Target, an HPt domain-containing protein from Echinicola: MYELINKDVIFQFLGDDPELIRPMLEMVMNNNLTELDELDSLFDEGNYEEVRIKVHKAKSAMGYVGASSTKKMLQEIEKDVPNIYPQNITALKADIEIIKREISDFLGTLS

Starting antibody Fv, with heavy (HC) and light (LC) chains each numbered sequentially: VH: QVQLVQSGAEVKKPGASVKVSCKAFGYTFTSHEIHWVRQAPGQGLEWVGWINPNSGETNYAQKFQGRVTMTRDTSISTAYMELSRLRSDDTAVYYCARLLQLFRTGTIWGQGTMVTVSS VL: DIQMTQSPSSVSASVGDRVTIACRASELFGIFLNWYQQRPGKAPQLLIYAASKLQSGVPSRFSGSGSGTDFTLTINSLQPEDFATYYCQQTFDESFTFGGGTKLEIK

Predicted starting complex, target first:
């Protein structure tokens, strides 16, 4: 049982074929979540549009892994980056760490 | 039978607005997003946006941001797309659709609504 | 929004030919790609989903391949009913953008 991701939602979107599931979840982990490491520097530069773009893509990825609470947090940041990002970045980073571990664990259950 | 039925053709002048309706039959209206896609005569398909009928959340293509509004009335299983400040290049057939996102349920297209914008 | 570029914009071919249509995305998005066929005067119909999965009822002469940013639709042994316009569509970032289309015409 996972805290943040939902395997039933993963199967709903991606089916039950490990050859499809694995590359998609690896892309989420290695690209969508990794891009979020750039957010602090983008925010400090005042590049709120790039923050919004990366947050928007991560929001989509969270939908596909069933991370509904993290998706909601990203939705709020997307609406008002300058004001909402600073309030949520610590919680977001904590969620991302858990989600990466849970995705890795889920991938380990596939053959 | 699952289907999407759209309102009839519209003729509008530049600067006006148009509101197209899309009524769902044969499935739980709130279970799937309703997408809007347009096609100008002789041209390709262009995604306009979607609405989640349950929450009312919308997502619009960047090109239409600020000119399009999507709404719904769940009591009559109907979605709406309103496009404002019409120009002649908005002349197109406008489809509502349920679109496949990977392995979710299959696609359904409305019959299309011709919107003609002429002076 | 992820931009999709299709090539070629049109192709002339004969019955029995093998045809390949390309679709390129502006950003990496995995396998969130659909292919549609549209006959004149009709709504589009889904052919391929998840880049390579054949929709039920679609003949096996259609196939899709690719991942990331580069995708292809292949039609082996072209039939008269295949003369139509083909569109790719990405569905990753919830913006569902289409490619510009490829019109397949009889030579």
């Amino acid at each position: 049982m996972y805290e943040l991701i939902n395997k039933d939602v993963i199967f709903q979107f991606l089916g039950d074929d490990p050859e499809l599931i694995r590359p998609m979840l690896e892309m989420v982990m290695n690209n969508n979540l990794t891009e979020l490491d750039e957010l602090d520097s983008l925010f400090d530069e005042g590049n709120y549009e790039e923050v919004r773009i990366k947050v928007h893509k991560a929001k989509s990825a969270m939908g596909y892994v069933g991370a509904s609470s993290t998706k909601k947090m990203l939705q709020e940041i997307e609406k008002d980056v300058p004001n909402i990002y600073p309030q949520n970045i610590t919680a977001l980073k904590a969620d991302i760490e858990i989600i990466k571990r849970e995705i890795s664990d889920f991938l380990g259950t596939l053959s | 039978q699952v289907q999407l039925v759209q309102s009839g053709a519209e003729v509008k002048k530049p600067g006006a607005s148009v509101k197209v309706s899309c009524k769902a039959f044969g499935y739980t209206f709130t279970s799937h997003e309703i997408h809007w896609v347009r096609q100008a005569p002789g041209q390709g398909l262009e995604w306009v946006g979607w609405i989640n009928p349950n929450s009312g959340e919308t997502n619009y293509a960047q090109k239409f941001q600020g000119r399009v509004t999507m709404t719904r009335d769940t009591s009559i299983s109907t979605a709406y797309m309103e496009l404002s400040r019409l120009r002649s290049d908005d002349t197109a057939v406008y489809y509502c659709a349920r679109l496949l996102q990977l392995f979710r349920t299959g696609t359904i297209w409305g019959q299309g609504t011709m919107v003609t914008v002429s002076s | 929004d992820i931009q999709m570029t299709q090539s070629p914009s049109s192709v002339s071919a004969s019955v029995g030919d093998r045809v390949t249509i390309a679709c390129r995305a502006s950003e990496l998005f995995g396998i969130f790609l659909n292919w549609y066929q549209q006959r004149p005067g009709k709504a589009p119909q889904l052919l391929i989903y998840a880049a390579s999965k054949l929709q039920s009822g679609v003949p096996s002469r259609f196939s899709g391949s690719g991942s990331g940013t580069d995708f292809t639709l292949t039609i082996n042994s072209l039939q008269p009913e295949d003369f139509a316009t083909y569109y790719c569509q990405q569905t990753f970032d919830e913006s569902f953008t289409f490619g510009g289309g490829t019109k397949l015409e009889i030579k």

The structures and binding effects described here are computed predictions, not experimental results.

## Design 1

HC F103N + LC G30M + LC F32D leaves predicted affinity about the same. HC Phe103 packs against target Phe13, Leu14, Gly15 and Leu20, whereas Asn keeps only the Leu14 packing and hydrogen-bonds to the target backbone at Phe13 and Leu14. LC Met30 covers target Pro23, Met24 and Met27, where Gly offers little. LC Asp32 gives up the Phe contact with target Met24 but adds a hydrogen bond to Tyr64. Gains and losses may cancel. The starting Fv remains the template, the best design so far, on which the next is built.

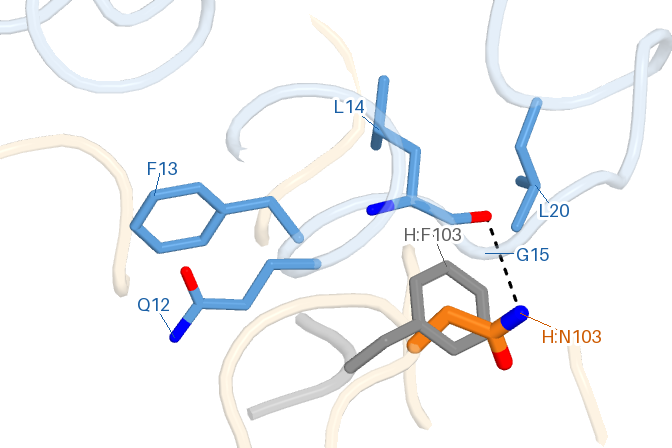
HC F103N beside target Phe13, Leu14, Gly15 and Leu20, with the old side chain gray, the new one orange and target residues blue. Dashes in these pictures mark polar contacts in a single prediction; the text counts only contacts that most of the models share.

## Design 2

With LC F29V, predicted affinity increases. This CDR-L1 position hardly meets the target: Phe grazes Met24 and Met27, and Val only Met27. New packing appears elsewhere, between LC Leu28 and target Met27 and between HC Leu102 and target Leu14, so the smaller side chain may help the loops settle. This design becomes the template.

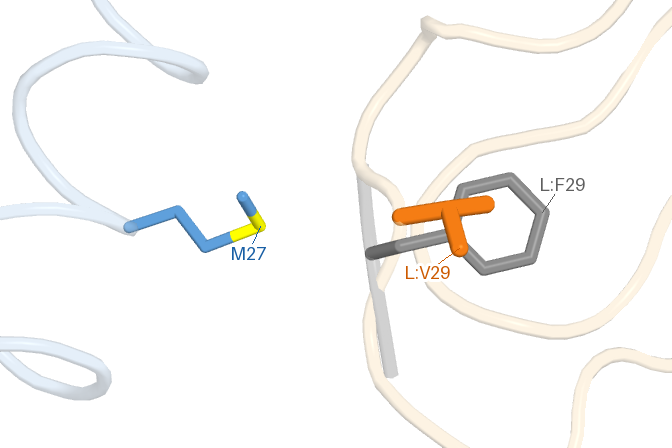
LC F29V near target Met27.

## Design 3

LC I31L makes no clear difference to predicted affinity. Both isomers rest on target Leu20 and Met24, suggesting that this hydrophobic patch accepts either branching pattern. The template keeps Ile.

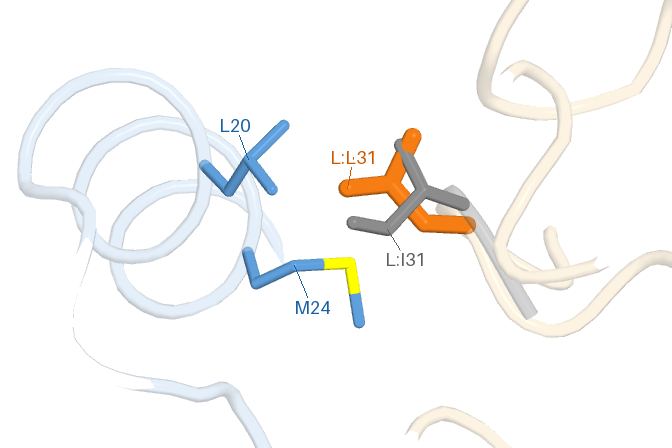
LC I31L with target Leu20 and Met24.

## Design 4

LC F92Y decreases predicted affinity. The CDR-L3 ring shifts its packing from target Met27 and Tyr64 to Met24 and Met27, and Tyr gains a hydrogen bond to Asn32. However, hydrogen bonds from HC Gln101 to target Tyr64 and from LC Asp93 to target His56 disappear, as does LC Leu28 packing on target Asn31. Accommodating the hydroxyl may cost more than its bond returns, and the swap is dropped.

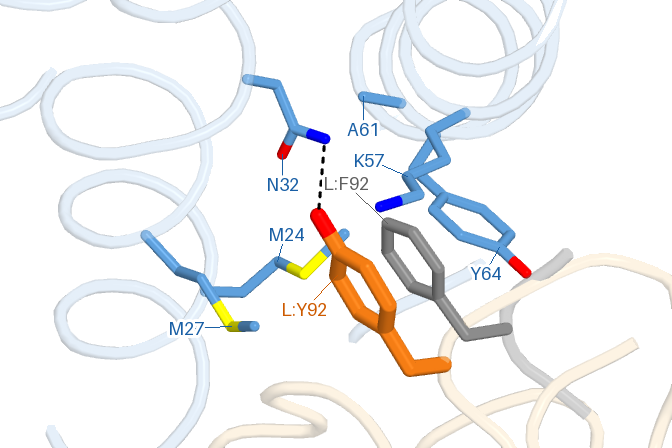
LC F92Y among target Met24, Met27, Asn32 and Tyr64.

## Design 5

After LC D93Q, predicted affinity decreases. Asp makes a backbone hydrogen bond with target His56, while the longer, neutral Gln only brushes His56, Lys57, Ser60 and Tyr64. Gln may fit this polar patch less well, and the template keeps Asp.

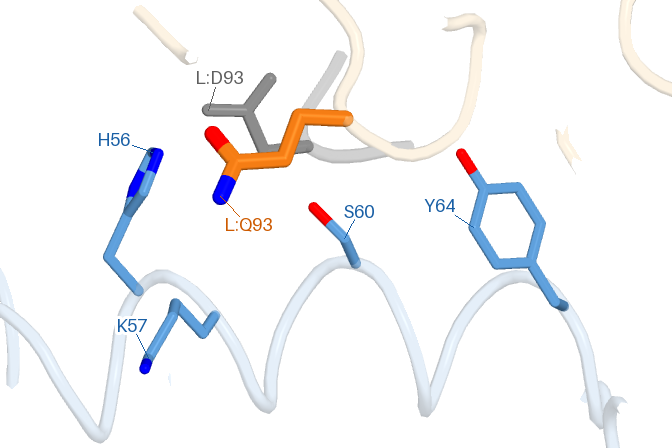
LC D93Q near target His56, Lys57, Ser60 and Tyr64.

## Design 6

For LC D93H, predicted affinity is essentially unchanged. His also loses the bond to target His56 and only grazes Tyr64, so that loss alone cannot explain the Gln result. A new salt bridge between LC Lys53 and target Glu19 may compensate, although several packing contacts vanish elsewhere. The template stays as it is.

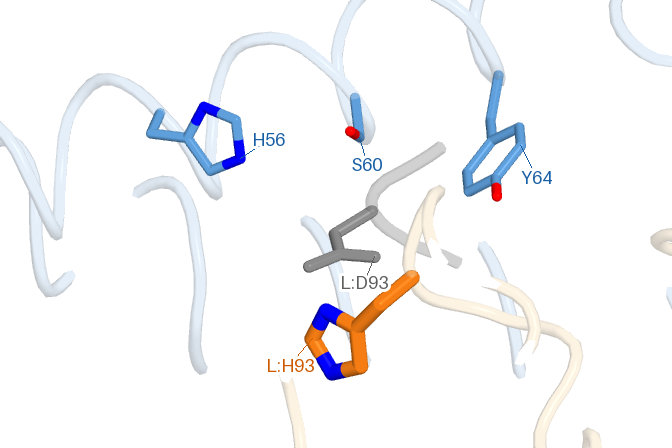
LC D93H near target His56, Ser60 and Tyr64.

## Design 7

HC L100K increases predicted affinity. Neither side chain at this CDR-H3 position makes a lasting target contact, so the effect is probably indirect. HC Phe103 gains packing on target Phe13, and LC Glu94 gains a salt bridge to target Lys59. Meanwhile, LC Leu28 and Phe32 lose their contacts with target Met27 and Leu14, respectively. These mixed changes give no clear explanation. The swap joins LC F29V in the template.

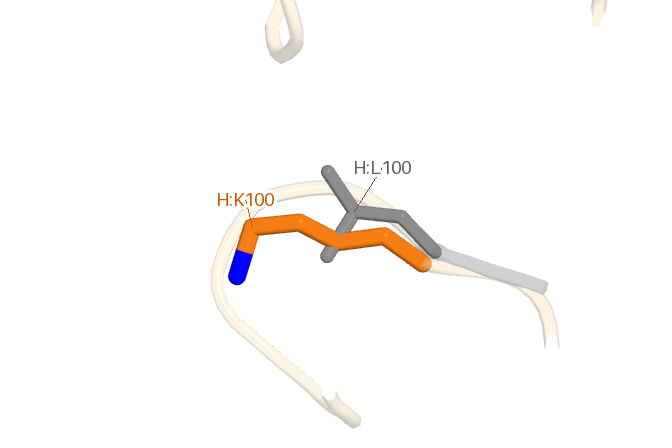
HC L100K, with no target residue close enough to show.

## Design 8

With LC L28N, predicted affinity decreases. Leu lies against target Asn31, whereas Asn lies against target Met27 instead. A polar amide is costly to strip of water and gains no hydrogen bond to the target here, which may explain the decline. The template keeps Leu.

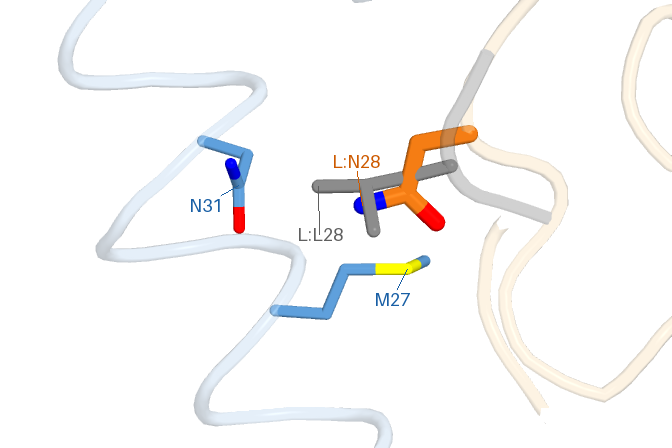
LC L28N beside target Met27 and Asn31.

## Design 9

LC I31L + LC K53R + LC S95P brings a large increase in predicted affinity. In CDR-L2, Arg53 keeps the Lys contact with target Leu20 and adds a salt bridge to target Asp17. LC Leu31 covers target Leu20 and Met24 as Ile does. LC position 95 has no stable target contact before or after, but Pro may stiffen CDR-L3, where Asp93 now packs on target Lys57 and hydrogen-bonds to Ser60. The gain comes even though LC Glu94 loses its salt bridges to target Lys59 and Lys71.

I31L alone is neutral in design 3, which hints at the other two swaps, but neither is isolated. All three enter the template.

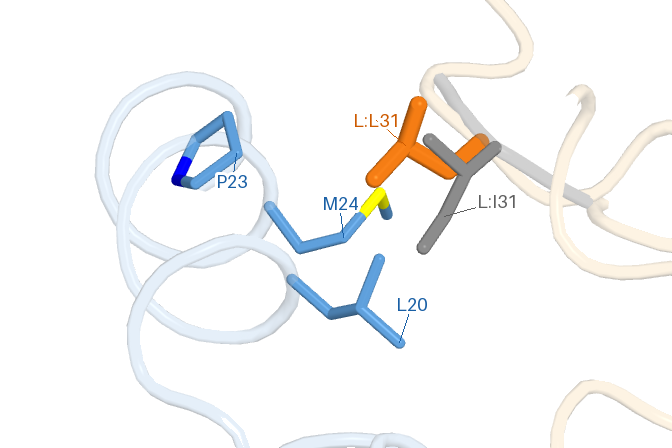
LC I31L with target Leu20, Pro23 and Met24.

## Design 10

Under HC F103V, predicted affinity holds roughly steady. Val keeps the backbone-to-backbone hydrogen bond with target Phe13 and the packing on Leu14, but lacks the ring's packing on Leu20 and Met24. Those outer contacts appear dispensable. The template retains Phe.

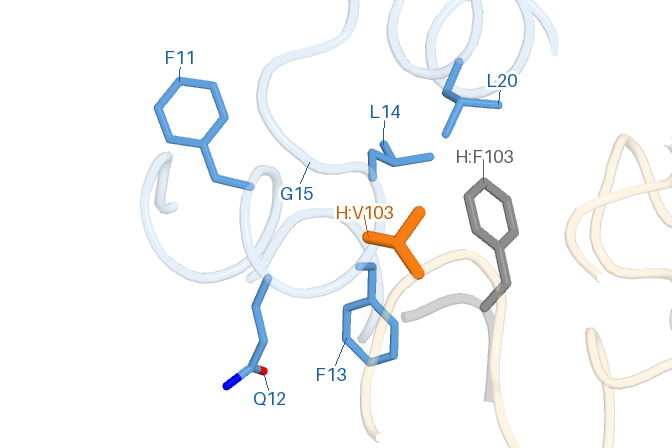
HC F103V near target Phe13, Leu14 and Leu20, with the old binder laid onto the new pose.

## Design 11

LC L28S decreases predicted affinity sharply. In this template, Leu packs against both target Met27 and Asn31, while Ser scarcely reaches Met27. Together with the Asn result, this suggests that the helix surface here needs a sizeable nonpolar partner. The swap is not kept.

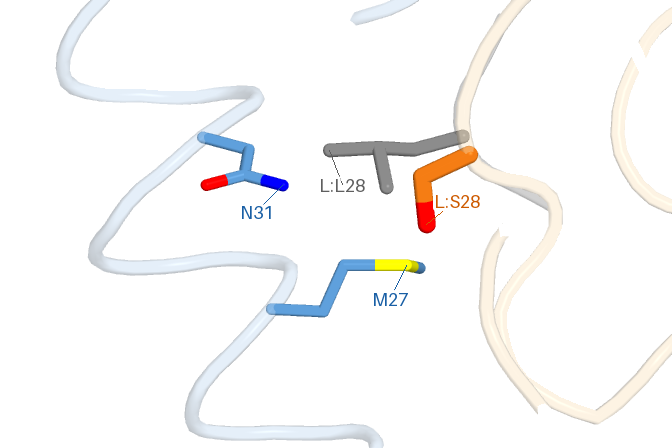
LC L28S beside target Met27 and Asn31.

## Design 12

With HC F103A, predicted affinity decreases. Like Val, Ala keeps the backbone bond to target Phe13 and the contact with Leu14, while losing Leu20 and Met24. This time LC Leu31 also comes away from target Met24. A methyl group may be too small to support the surrounding packing, where Val suffices. Phe stays in the template.

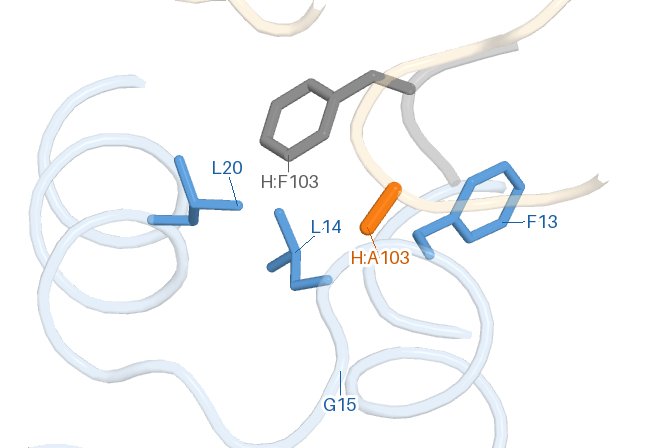
HC F103A near target Phe13, Leu14 and Leu20, with the old binder laid onto the new pose.

## Design 13

HC Q101H + HC R104K + LC F92Y produces a large decrease in predicted affinity. HC His101 packs on target Phe13 and Tyr64, where Gln makes little contact. HC Lys104, however, only skims target Gln12, losing the Arg packing on those two rings and the hydrogen bond to Tyr64. LC Tyr92 again bonds to target Asn32 and retains Met27, but loses Met24, Ala61 and Tyr64. A looser grip on target Tyr64 is a plausible cause. F92Y is unfavorable alone in design 4, but each swap's share here is unknown, and none is kept.

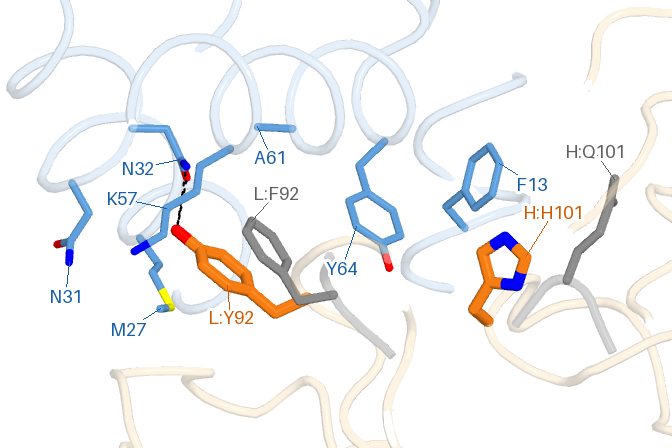
LC F92Y + HC Q101H among target Phe13, Met27, Asn32 and Tyr64.

## Design 14

For HC F103R + LC L28D + LC G30R, predicted affinity decreases steeply. The complex cannot be modelled reliably, so the new contacts are unknown. In the template, HC Phe103 and LC Leu28 lie on largely nonpolar target surface, and LC Gly30 sits near target Met24 and Met27. Putting charges there is probably costly, though no single swap can be blamed. The template is unchanged.

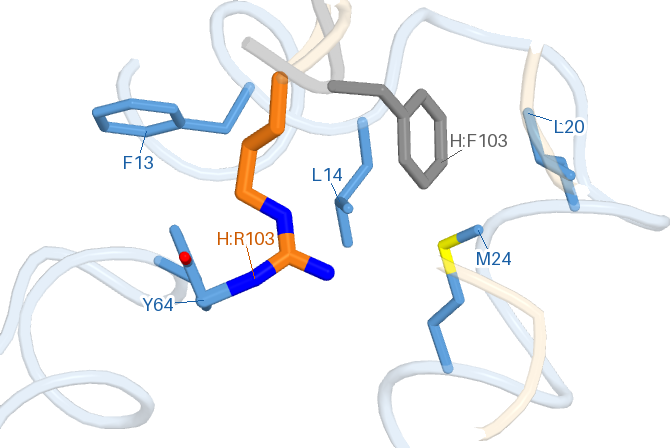
HC F103R with target Phe13, Leu14, Leu20, Met24 and Tyr64.

## Design 15

LC R53F decreases predicted affinity. Phe still packs against target Leu20 but cannot form the salt bridge to Asp17, suggesting that the charge pair contributes beyond packing alone. Arg is retained.

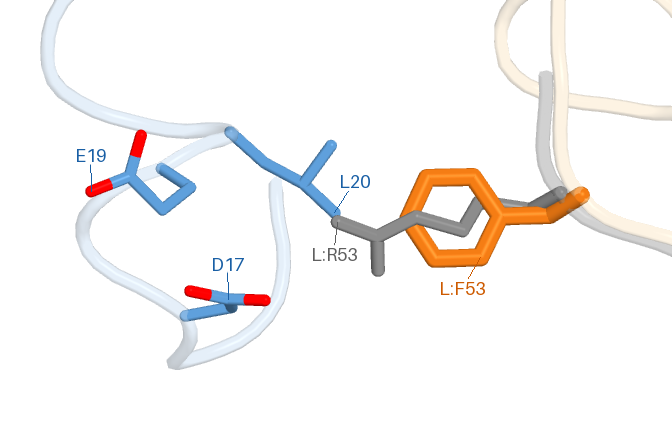
LC R53F near target Asp17, Glu19 and Leu20.

## Best design

Design 9 ranks highest, with predicted affinity far above that of the start and a confidently modelled interface. It carries HC L100K + LC F29V + LC I31L + LC K53R + LC S95P.

Sequence: VH: QVQLVQSGAEVKKPGASVKVSCKAFGYTFTSHEIHWVRQAPGQGLEWVGWINPNSGETNYAQKFQGRVTMTRDTSISTAYMELSRLRSDDTAVYYCARLKQLFRTGTIWGQGTMVTVSS VL: DIQMTQSPSSVSASVGDRVTIACRASELVGLFLNWYQQRPGKAPQLLIYAASRLQSGVPSRFSGSGSGTDFTLTINSLQPEDFATYYCQQTFDEPFTFGGGTKLEIK

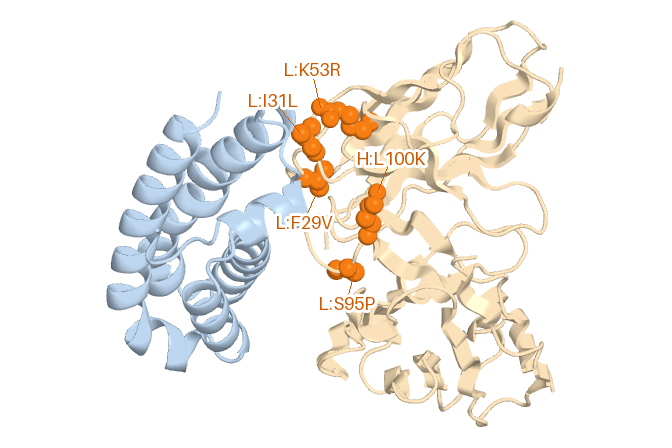
The final complex, with the target pale blue, the binder pale orange and side chains that differ from the start as orange spheres.

## What this target wants

The predictions favor nonpolar cover over target Leu14, Leu20, Met24, Met27 and Tyr64. LC Leu28, Leu or Ile at LC 31, LC Phe32 and LC Phe92 supply much of it. HC Leu102 and Phe103 pair their backbones with target Gln12 and Phe13, and Val serves about as well at HC 103. Target Tyr64 is also held by HC Arg104 and by backbone hydrogen bonds with LC Thr91 and Phe92.

Around this core, the favored residues are charged: LC Arg53 against target Asp17, LC Glu27 against target Lys57, and LC Asp93 against target His56 and Ser60. LC Val29 and HC Lys100 are favored despite little or no direct contact, while LC Pro95 is supported only as part of a combination.

The predictions argue against small or polar residues at LC 28, Tyr at LC 92, Gln at LC 93, Phe at LC 53, Ala at HC 103, and adding several charges over the hydrophobic patch.